Researcher: The target is the DUF5071 domain-containing protein from Paenibacillaceae: MDIKELVPKHKSDFDRINDLKKLSLDQIRPILPDLLEWLQDINWPIAIEVEEILIGFQEELVPHLKNIFNVVDGQWKYFLLYGLIKRLPDEVLVELKEDLERMLYYPTRDEIDEELDDILKKLLQRIM

The starting nanobody, numbered sequentially along its chain, is: EVQLVESGGGLVQAGGSLRLSCVASGINIGNHRTAWYRQPPGNERDWVATIFRGTINYADSVKGRFTVSRDNAKNTLYLQMNSLEPEDTATYYCWDYNDYIWGQGTLVTVSS

The two are predicted to dock like this:
Amino acid sequence: MDIKELVPKHKSDFDRINDLKKLSLDQIRPILPDLLEWLQDINWPIAIEVEEILIGFQEELVPHLKNIFNVVDGQWKYFLLYGLIKRLPDEVLVELKEDLERMLYYPTRDEIDEELDDILKKLLQRIM
Amino acid sequence: EVQLVESGGGLVQAGGSLRLSCVASGINIGNHRTAWYRQPPGNERDWVATIFRGTINYADSVKGRFTVSRDNAKNTLYLQMNSLEPEDTATYYCWDYNDYIWGQGTLVTVSS
């Protein structure tokens, strides 16, 4: 089975979510970037379910999160910070320290528009 | 202390209406992603509707009958439920994604 066929096809695609829940993390790993895109708007009905699948990958998320921090999409960053990133254990969160500091002290316009400073300060406090 | 408290549930005949409220204290929900969920008796909790920064989404089963609104001055989320059906019977919960806080729920019973 081509794992890419299990990427949700629309914002209410709970059938694909149910299919993904039957799989191991190893089987899902190749579509991590595709699943992360479903967190761009947590208002989408399936977004919370996708987040629950993704949290199991922990430190494996880090390279993908770093890539997203370079995209001009402040709302995506907002949802990631309040969701997946906040739920990471401190020893994984520390791998993002430089990225969190960059967003706090040298934010891009999209990051300023989302007013990320409160969540960024809370996350950095956890890893001082 | 941080909490969400739902109210407005009760018994209503099919075709009737109810308005649920969710009052937040200890946090300001005005800029948060907040949602209504419901748990029918003996079933899993189902998503009903979400509001974030003026964007509102509804589950297909309630679209056109339910309306979400928020009063930031009162720190309160509302769910107006019209044309109620027996299948709408459930405990209704509000949820704040930003702080991962659930309310305790309010029971809605729709009799045929």

Modeller: Every structure and outcome here comes from computational prediction rather than measurement.

Researcher: The binder's Tyr100, in CDR3, hydrogen-bonds to the target's Glu51 and rests against Arg87. Is Y100W likely to make the binder stickier?

Modeller: No, binding is likely unchanged, so Tyr100 stays. Tryptophan lies against Glu51 and Arg87 without the hydrogen bond, which suggests that bond contributes little.

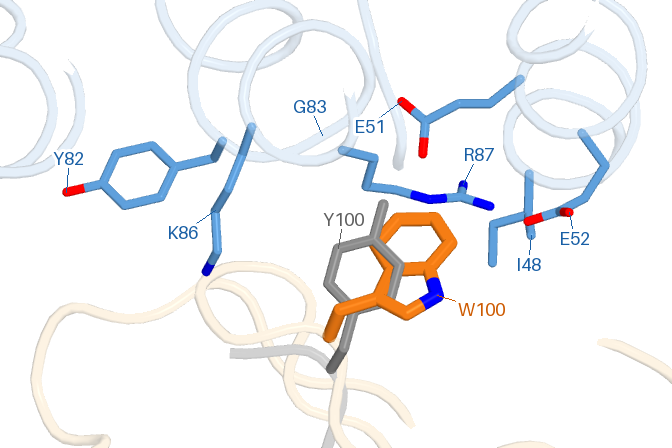
Y100W near the target's Glu51 and Arg87, with the old side chain gray, the new one orange and target residues blue. Here and below, any dashes link polar atoms that lie close in one sampled model; only those that persist from model to model count as bonds in the text.

Researcher: Thr55, in the binder's CDR2, only grazes the target's Asn43. How does T55H compare with the working design?

Modeller: It is predicted to bind more weakly, and we keep threonine. The variant has no reliable placement on the target, and such a faint original contact doesn't explain the loss.

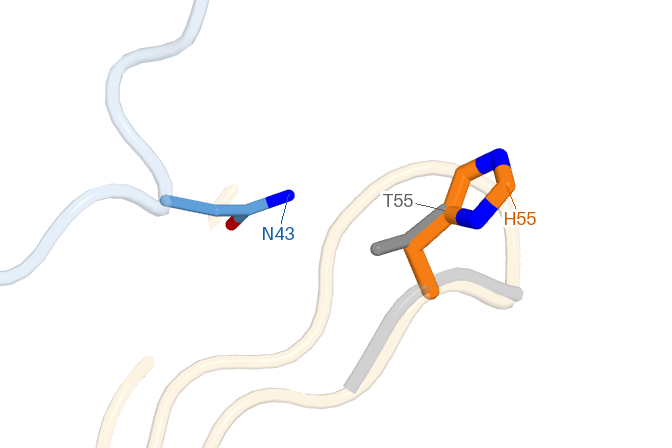
T55H laid onto the earlier design's pose, with the target's Asn43.

Researcher: Phe52 in CDR2 sits against the target's helical residues Tyr78 and Phe79. Does F52R compromise binding?

Modeller: Yes, predicted binding suffers, so the swap is dropped. No dependable pose emerges. A flexible, charged side chain is probably a poor substitute for a flat hydrophobic ring on this aromatic patch.

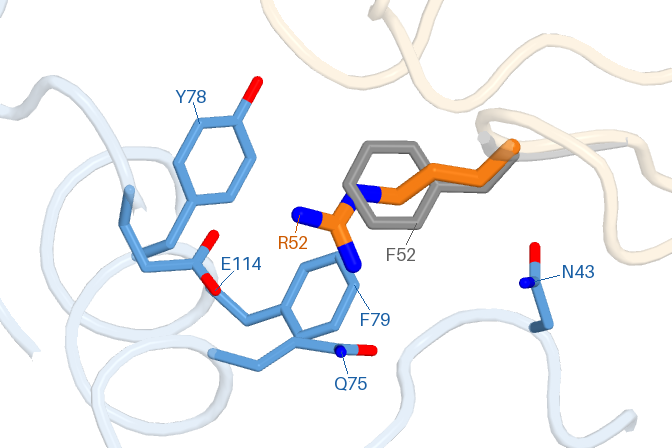
F52R overlaid on the earlier design's pose, with the target's Tyr78 and Phe79.

Researcher: Back at the binder's Tyr100, Y100F removes the hydroxyl from the side chain that bonds to the target's Glu51. Is that an improvement?

Modeller: No, it is predicted to be on par, and the working design stands. Phenylalanine keeps only the contact with Arg87. As with tryptophan, the hydrogen bond seems dispensable.

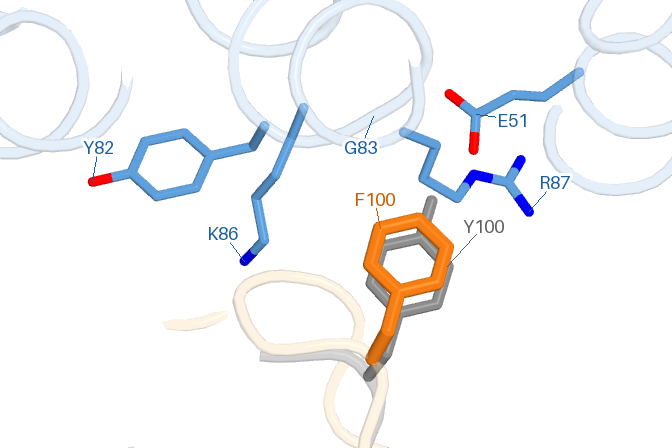
Y100F with the target's Glu51 and Arg87.

Researcher: Arg53 in CDR2 forms a salt bridge with the target's Glu114. What would you expect R53K to do to binding strength?

Modeller: Probably weaken it, so arginine stays. The binding position becomes uncertain even though the charge is preserved. Arginine's longer reach and broad, hydrogen-bonding guanidinium group may be what Glu114 needs.

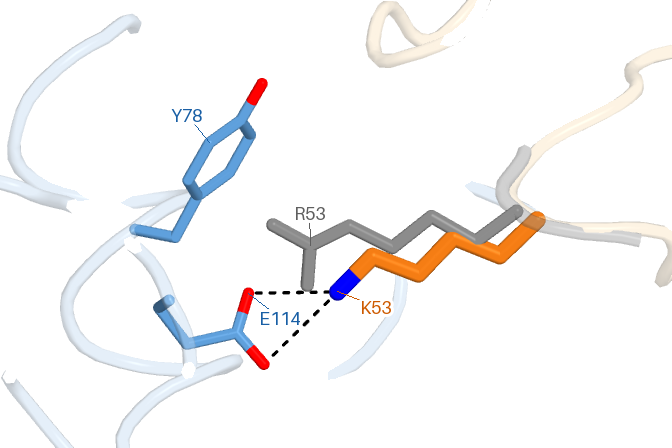
R53K with the target's Tyr78 and Glu114.

Researcher: Explain what F52L does where the binder's phenylalanine meets the target's Tyr78 and Phe79.

Modeller: It impairs predicted binding and is set aside. There is no trustworthy pose to inspect. Leucine is hydrophobic but lacks a flat ring, so greasiness alone appears insufficient here.

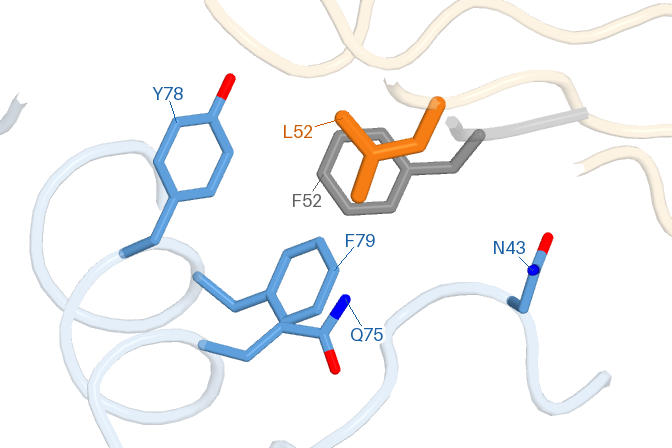
F52L with the target's Tyr78 and Phe79.

Researcher: F52Y adds a hydroxyl to that same ring against the target's Tyr78 and Phe79. Is it likely to be stickier?

Modeller: No, likely less sticky, so we pass on it. The pose is again unreliable. An aromatic ring isn't enough either; perhaps the hydroxyl has no room, or is buried without a partner.

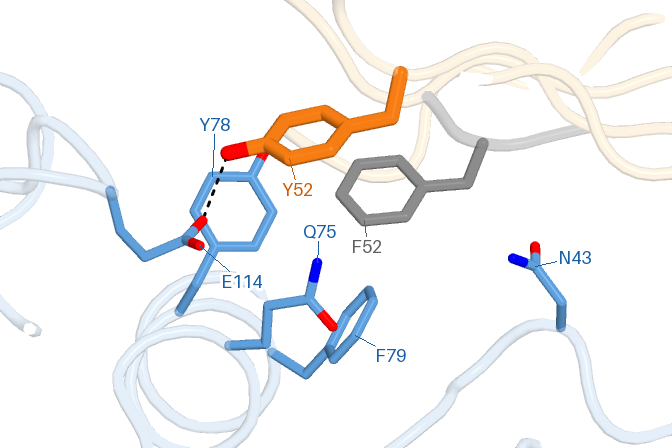
F52Y with the target's Gln75, Tyr78 and Phe79.

Researcher: Describe how F52I, with a branched side chain replacing the ring at that aromatic patch, compares with the working design.

Modeller: It is expected to bind more weakly, and Phe52 remains. It finds no convincing pose. Taken together, these swaps suggest that the site depends on both phenylalanine's shape and its nonpolar character.

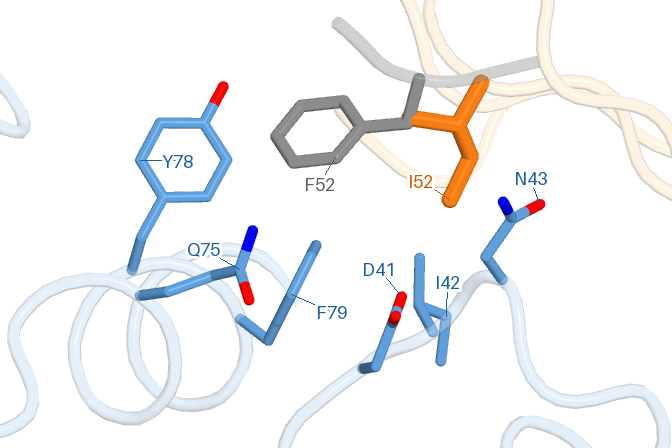
F52I with the target's Asn43, Tyr78 and Phe79.

Researcher: Y100R puts a positive charge where the binder's tyrosine contacts the target's Glu51 and Arg87. Tell me if it compromises binding.

Modeller: It doesn't; it strengthens predicted binding and becomes the working design. Arg100 forms salt bridges with the target's Glu51 and Glu52, while still touching the like-charged Arg87. Elsewhere, the binder's Thr50 eases away from Asn43. Pairing with the glutamates probably outweighs the repulsion, offering something the neutral rings could not.

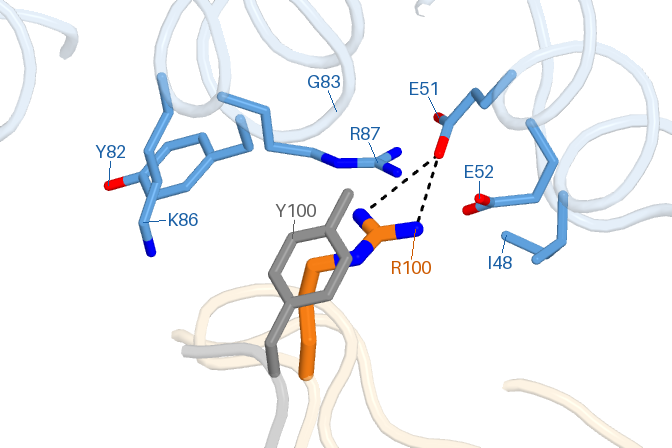
Y100R with the target's Glu51, Glu52 and Arg87.

Researcher: The binder's Arg53 now lies against the target's Glu114, keeping its salt bridge and hydrogen-bonding to that residue's backbone. Is R53Y an improvement?

Modeller: No, it's a large predicted step backward and is discarded. No credible pose results. Tyrosine cannot form a salt bridge, and since lysine also falls short, the site seems to favor arginine's geometry as well as its charge.

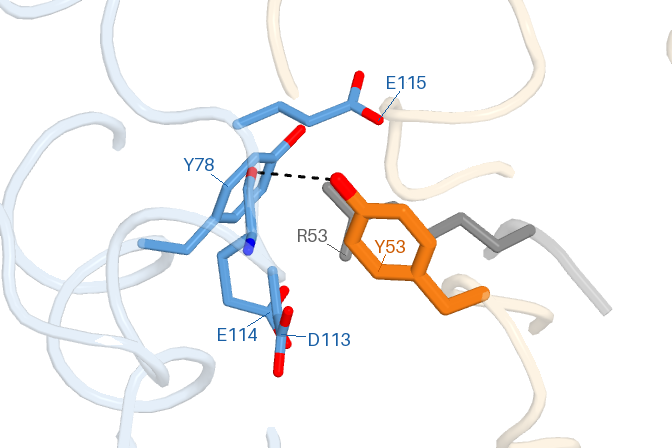
R53Y with the target's Asp113, Glu114 and Glu115.

Researcher: Thr50 in CDR2 now just brushes the target's Asn43. What do you expect from T50R?

Modeller: Probably much weaker binding, so we leave it out. The model cannot place this variant with confidence. A long, charged side chain may be hard to accommodate beside the target loop carrying Asn43.

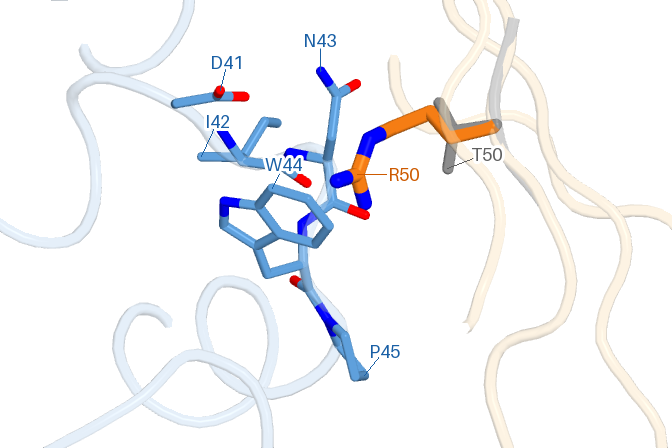
T50R laid onto the earlier design's pose, with the target's Asn43, Trp44 and Pro45.

Researcher: Asn98 in CDR3 hydrogen-bonds to the target's Tyr78, leans on Tyr82 and bonds to Lys86 through its own backbone. Explain what N98T does.

Modeller: It severely impairs predicted binding, and asparagine stays. The pose becomes uncertain. Threonine is polar but shorter and branched near the backbone, so it may miss Tyr78 or distort the loop.

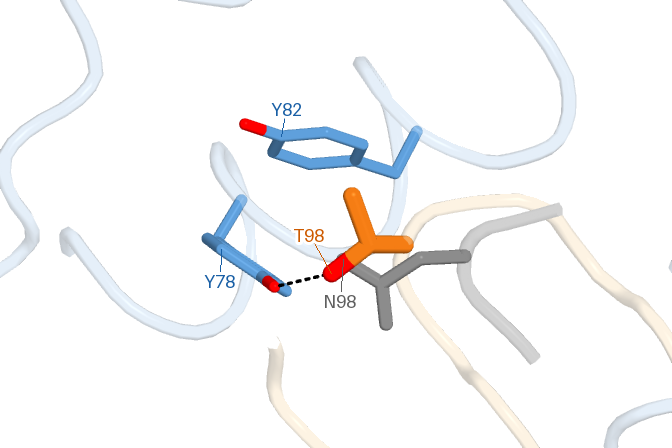
N98T with the target's Tyr78 and Tyr82.

Researcher: Next door, the binder's Asp99 makes a salt bridge with the target's Lys86. Is D99Y likely to be stickier?

Modeller: No, likely far less sticky, so it isn't kept. There is no reliable pose. Replacing the carboxylate with a bulky neutral ring presumably deprives Lys86 of its charge partner.

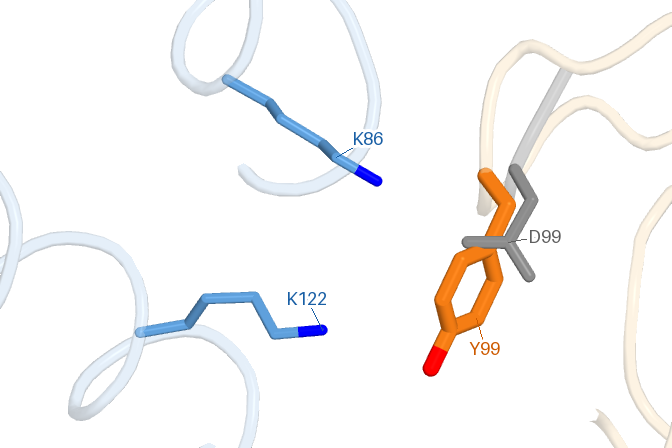
D99Y with the target's Lys86 and Lys122.

Researcher: Return to the binder's Thr50 and its faint contact with the target's Asn43. How does T50I compare with the working design?

Modeller: It is predicted to bind more tightly, and we carry it forward. Ile50 nestles against the target's Asn43, Trp44 and Pro45, and the binder's Phe52 gains contact with Gln75. Isoleucine keeps threonine's branching while adding modest nonpolar bulk, which probably fills a space that arginine cannot fit.

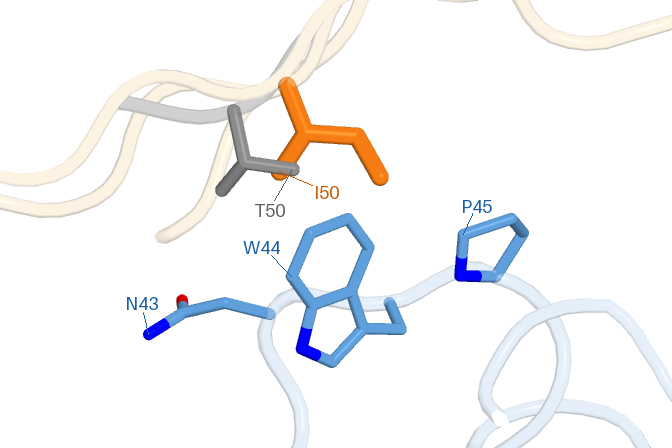
T50I with the target's Asn43, Trp44 and Pro45.

Researcher: N98I puts isoleucine where the binder's asparagine engages the target's Tyr78, Tyr82 and Lys86. Does it compromise binding?

Modeller: Yes, predicted binding is badly compromised, and Asn98 stays. No dependable pose is found. Isoleucine's side chain cannot hydrogen-bond to Tyr78, and it shares threonine's branching, so both results point to a need for asparagine's amide and shape.

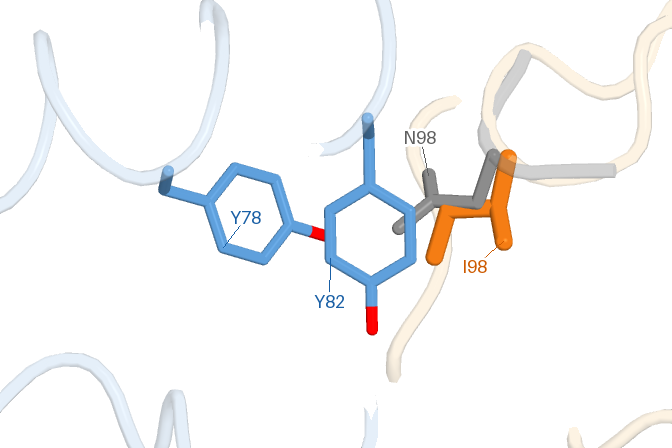
N98I with the target's Tyr78 and Tyr82.

Researcher: Asn31 in CDR1 uses its backbone to hydrogen-bond to the target's Tyr78. Is N31Y an improvement?

Modeller: No, it's a large predicted setback and is dropped. The backbone bond survives, and the binder's Asn57 gains contact with the target's Asn43. However, Ile50 loses the target's Trp44 and Pro45, and Phe52 loses Gln75. The larger ring may shift how the nanobody sits, loosening the CDR2 packing.

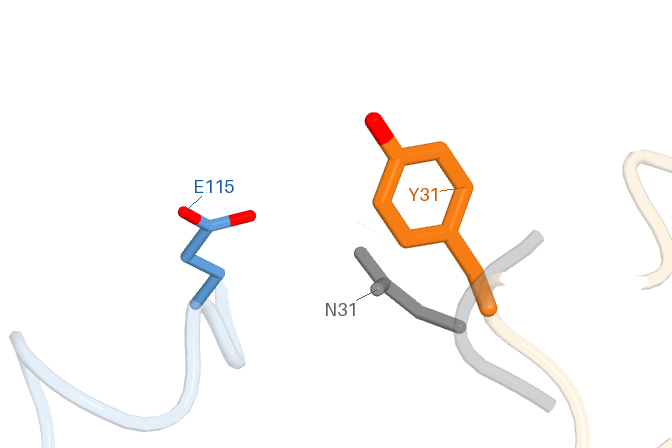
N31Y with the target's Glu115.

Researcher: Arg33, also in CDR1, hydrogen-bonds to the backbone of the target's Ile42 and touches the side chains around Ile42 and Ile48. What would you expect R33L to do?

Modeller: Probably strengthen binding, so it joins the working design. Leu33 gives up the hydrogen bond and settles against the target's Ile42 and Phe79. The binder's Tyr97 gains packing with Phe79 but loses Ile48, and Ile50 loses Trp44. This hydrophobic surface likely prefers leucine to a charge that is costly to strip of water.

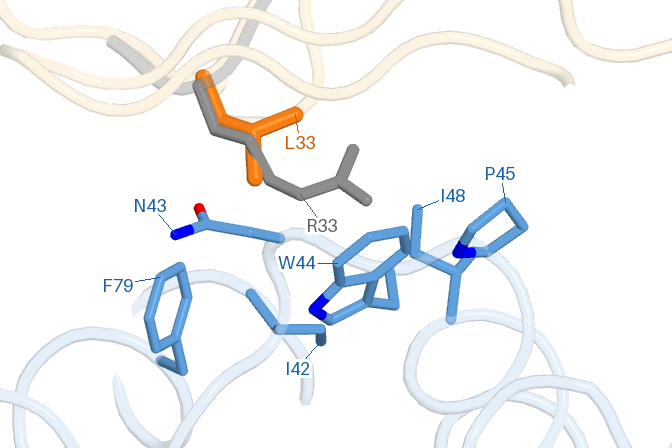
R33L with the target's Ile42, Ile48 and Phe79.

Researcher: Explain what D99E does, given the salt bridge from the binder's Asp99 to the target's Lys86.

Modeller: It leaves predicted binding about the same, so we retain aspartate. Glutamate keeps the salt bridge. Set beside the tyrosine result, this suggests that negative charge matters more here than exact length.

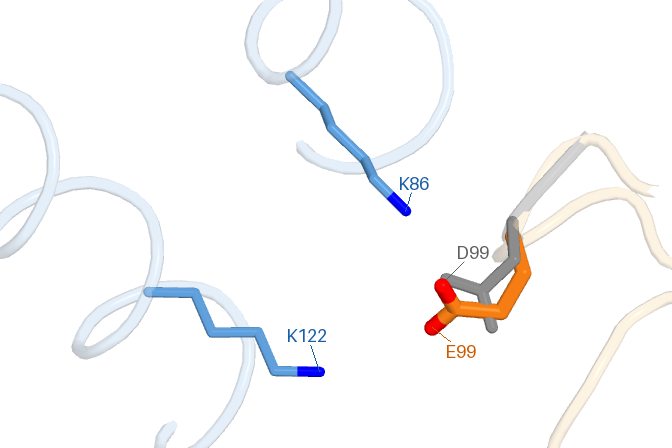
D99E with the target's Lys86 and Lys122.

Researcher: Tyr97 in CDR3 contacts the target's Ile42, Glu51 and Phe79, with hydrogen bonds to Glu51 and the backbone of Gly83. Is Y97W likely to be stickier?

Modeller: Yes, likely stickier, and it is adopted. Trp97 spreads across the target's Ile42, Ile48, Phe79, Tyr82 and Gly83, keeping a hydrogen bond to Glu51 but not to Gly83. The binder's Arg100 loses its salt bridge with Glu52 and its packing against Arg87, and Thr55 loses contact with Asn43. The larger ring probably fills this mostly hydrophobic pocket well enough to outweigh those losses.

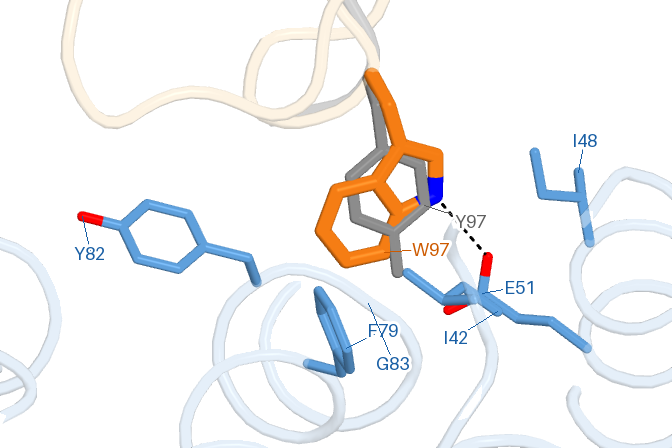
Y97W with the target's Ile42, Ile48, Glu51, Phe79, Tyr82 and Gly83.

Researcher: Which design comes out best overall?

Modeller: The one carrying R33L+T50I+Y97W+Y100R. It has a confidently modelled interface and is predicted to bind far better than the starting nanobody.

Its sequence is: EVQLVESGGGLVQAGGSLRLSCVASGINIGNHLTAWYRQPPGNERDWVAIIFRGTINYADSVKGRFTVSRDNAKNTLYLQMNSLEPEDTATYYCWDWNDRIWGQGTLVTVSS

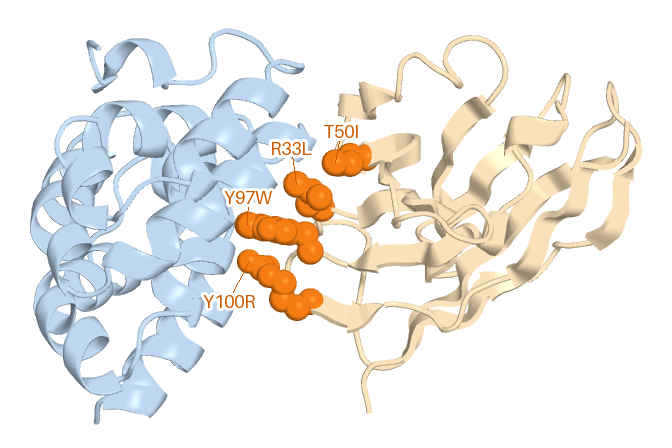
The whole final complex, with the target pale blue, the binder pale orange and the side chains that differ from the start as orange spheres.

Researcher: What does this target want from a binder?

Modeller: The predictions favor a well-fitted hydrophobic center. The binder's Trp97 fills the pocket around the target's Ile42, Ile48, Phe79 and Tyr82, while Leu33 and Ile50 cover the stretch from Ile42 to Pro45. Phe52 suits the target's Tyr78 and Phe79 better than any replacement tried. The binder's Trp47 and Trp95 add packing against Pro45 and Ile48 respectively, though neither is tested by a swap.

Around that center, they favor matched polar groups: the binder's Arg53 for the target's Glu114, Arg100 for Glu51, either acidic residue at position 99 for Lys86, and Asn98 for Tyr78.

In the binder, they argue against arginine at 33, 50 or 52, tyrosine at 31, 53 or 99, histidine at 55, and side chains branched near the backbone at 98. Even conservative swaps such as F52Y and R53K lower predicted binding, so shape appears to matter alongside chemistry.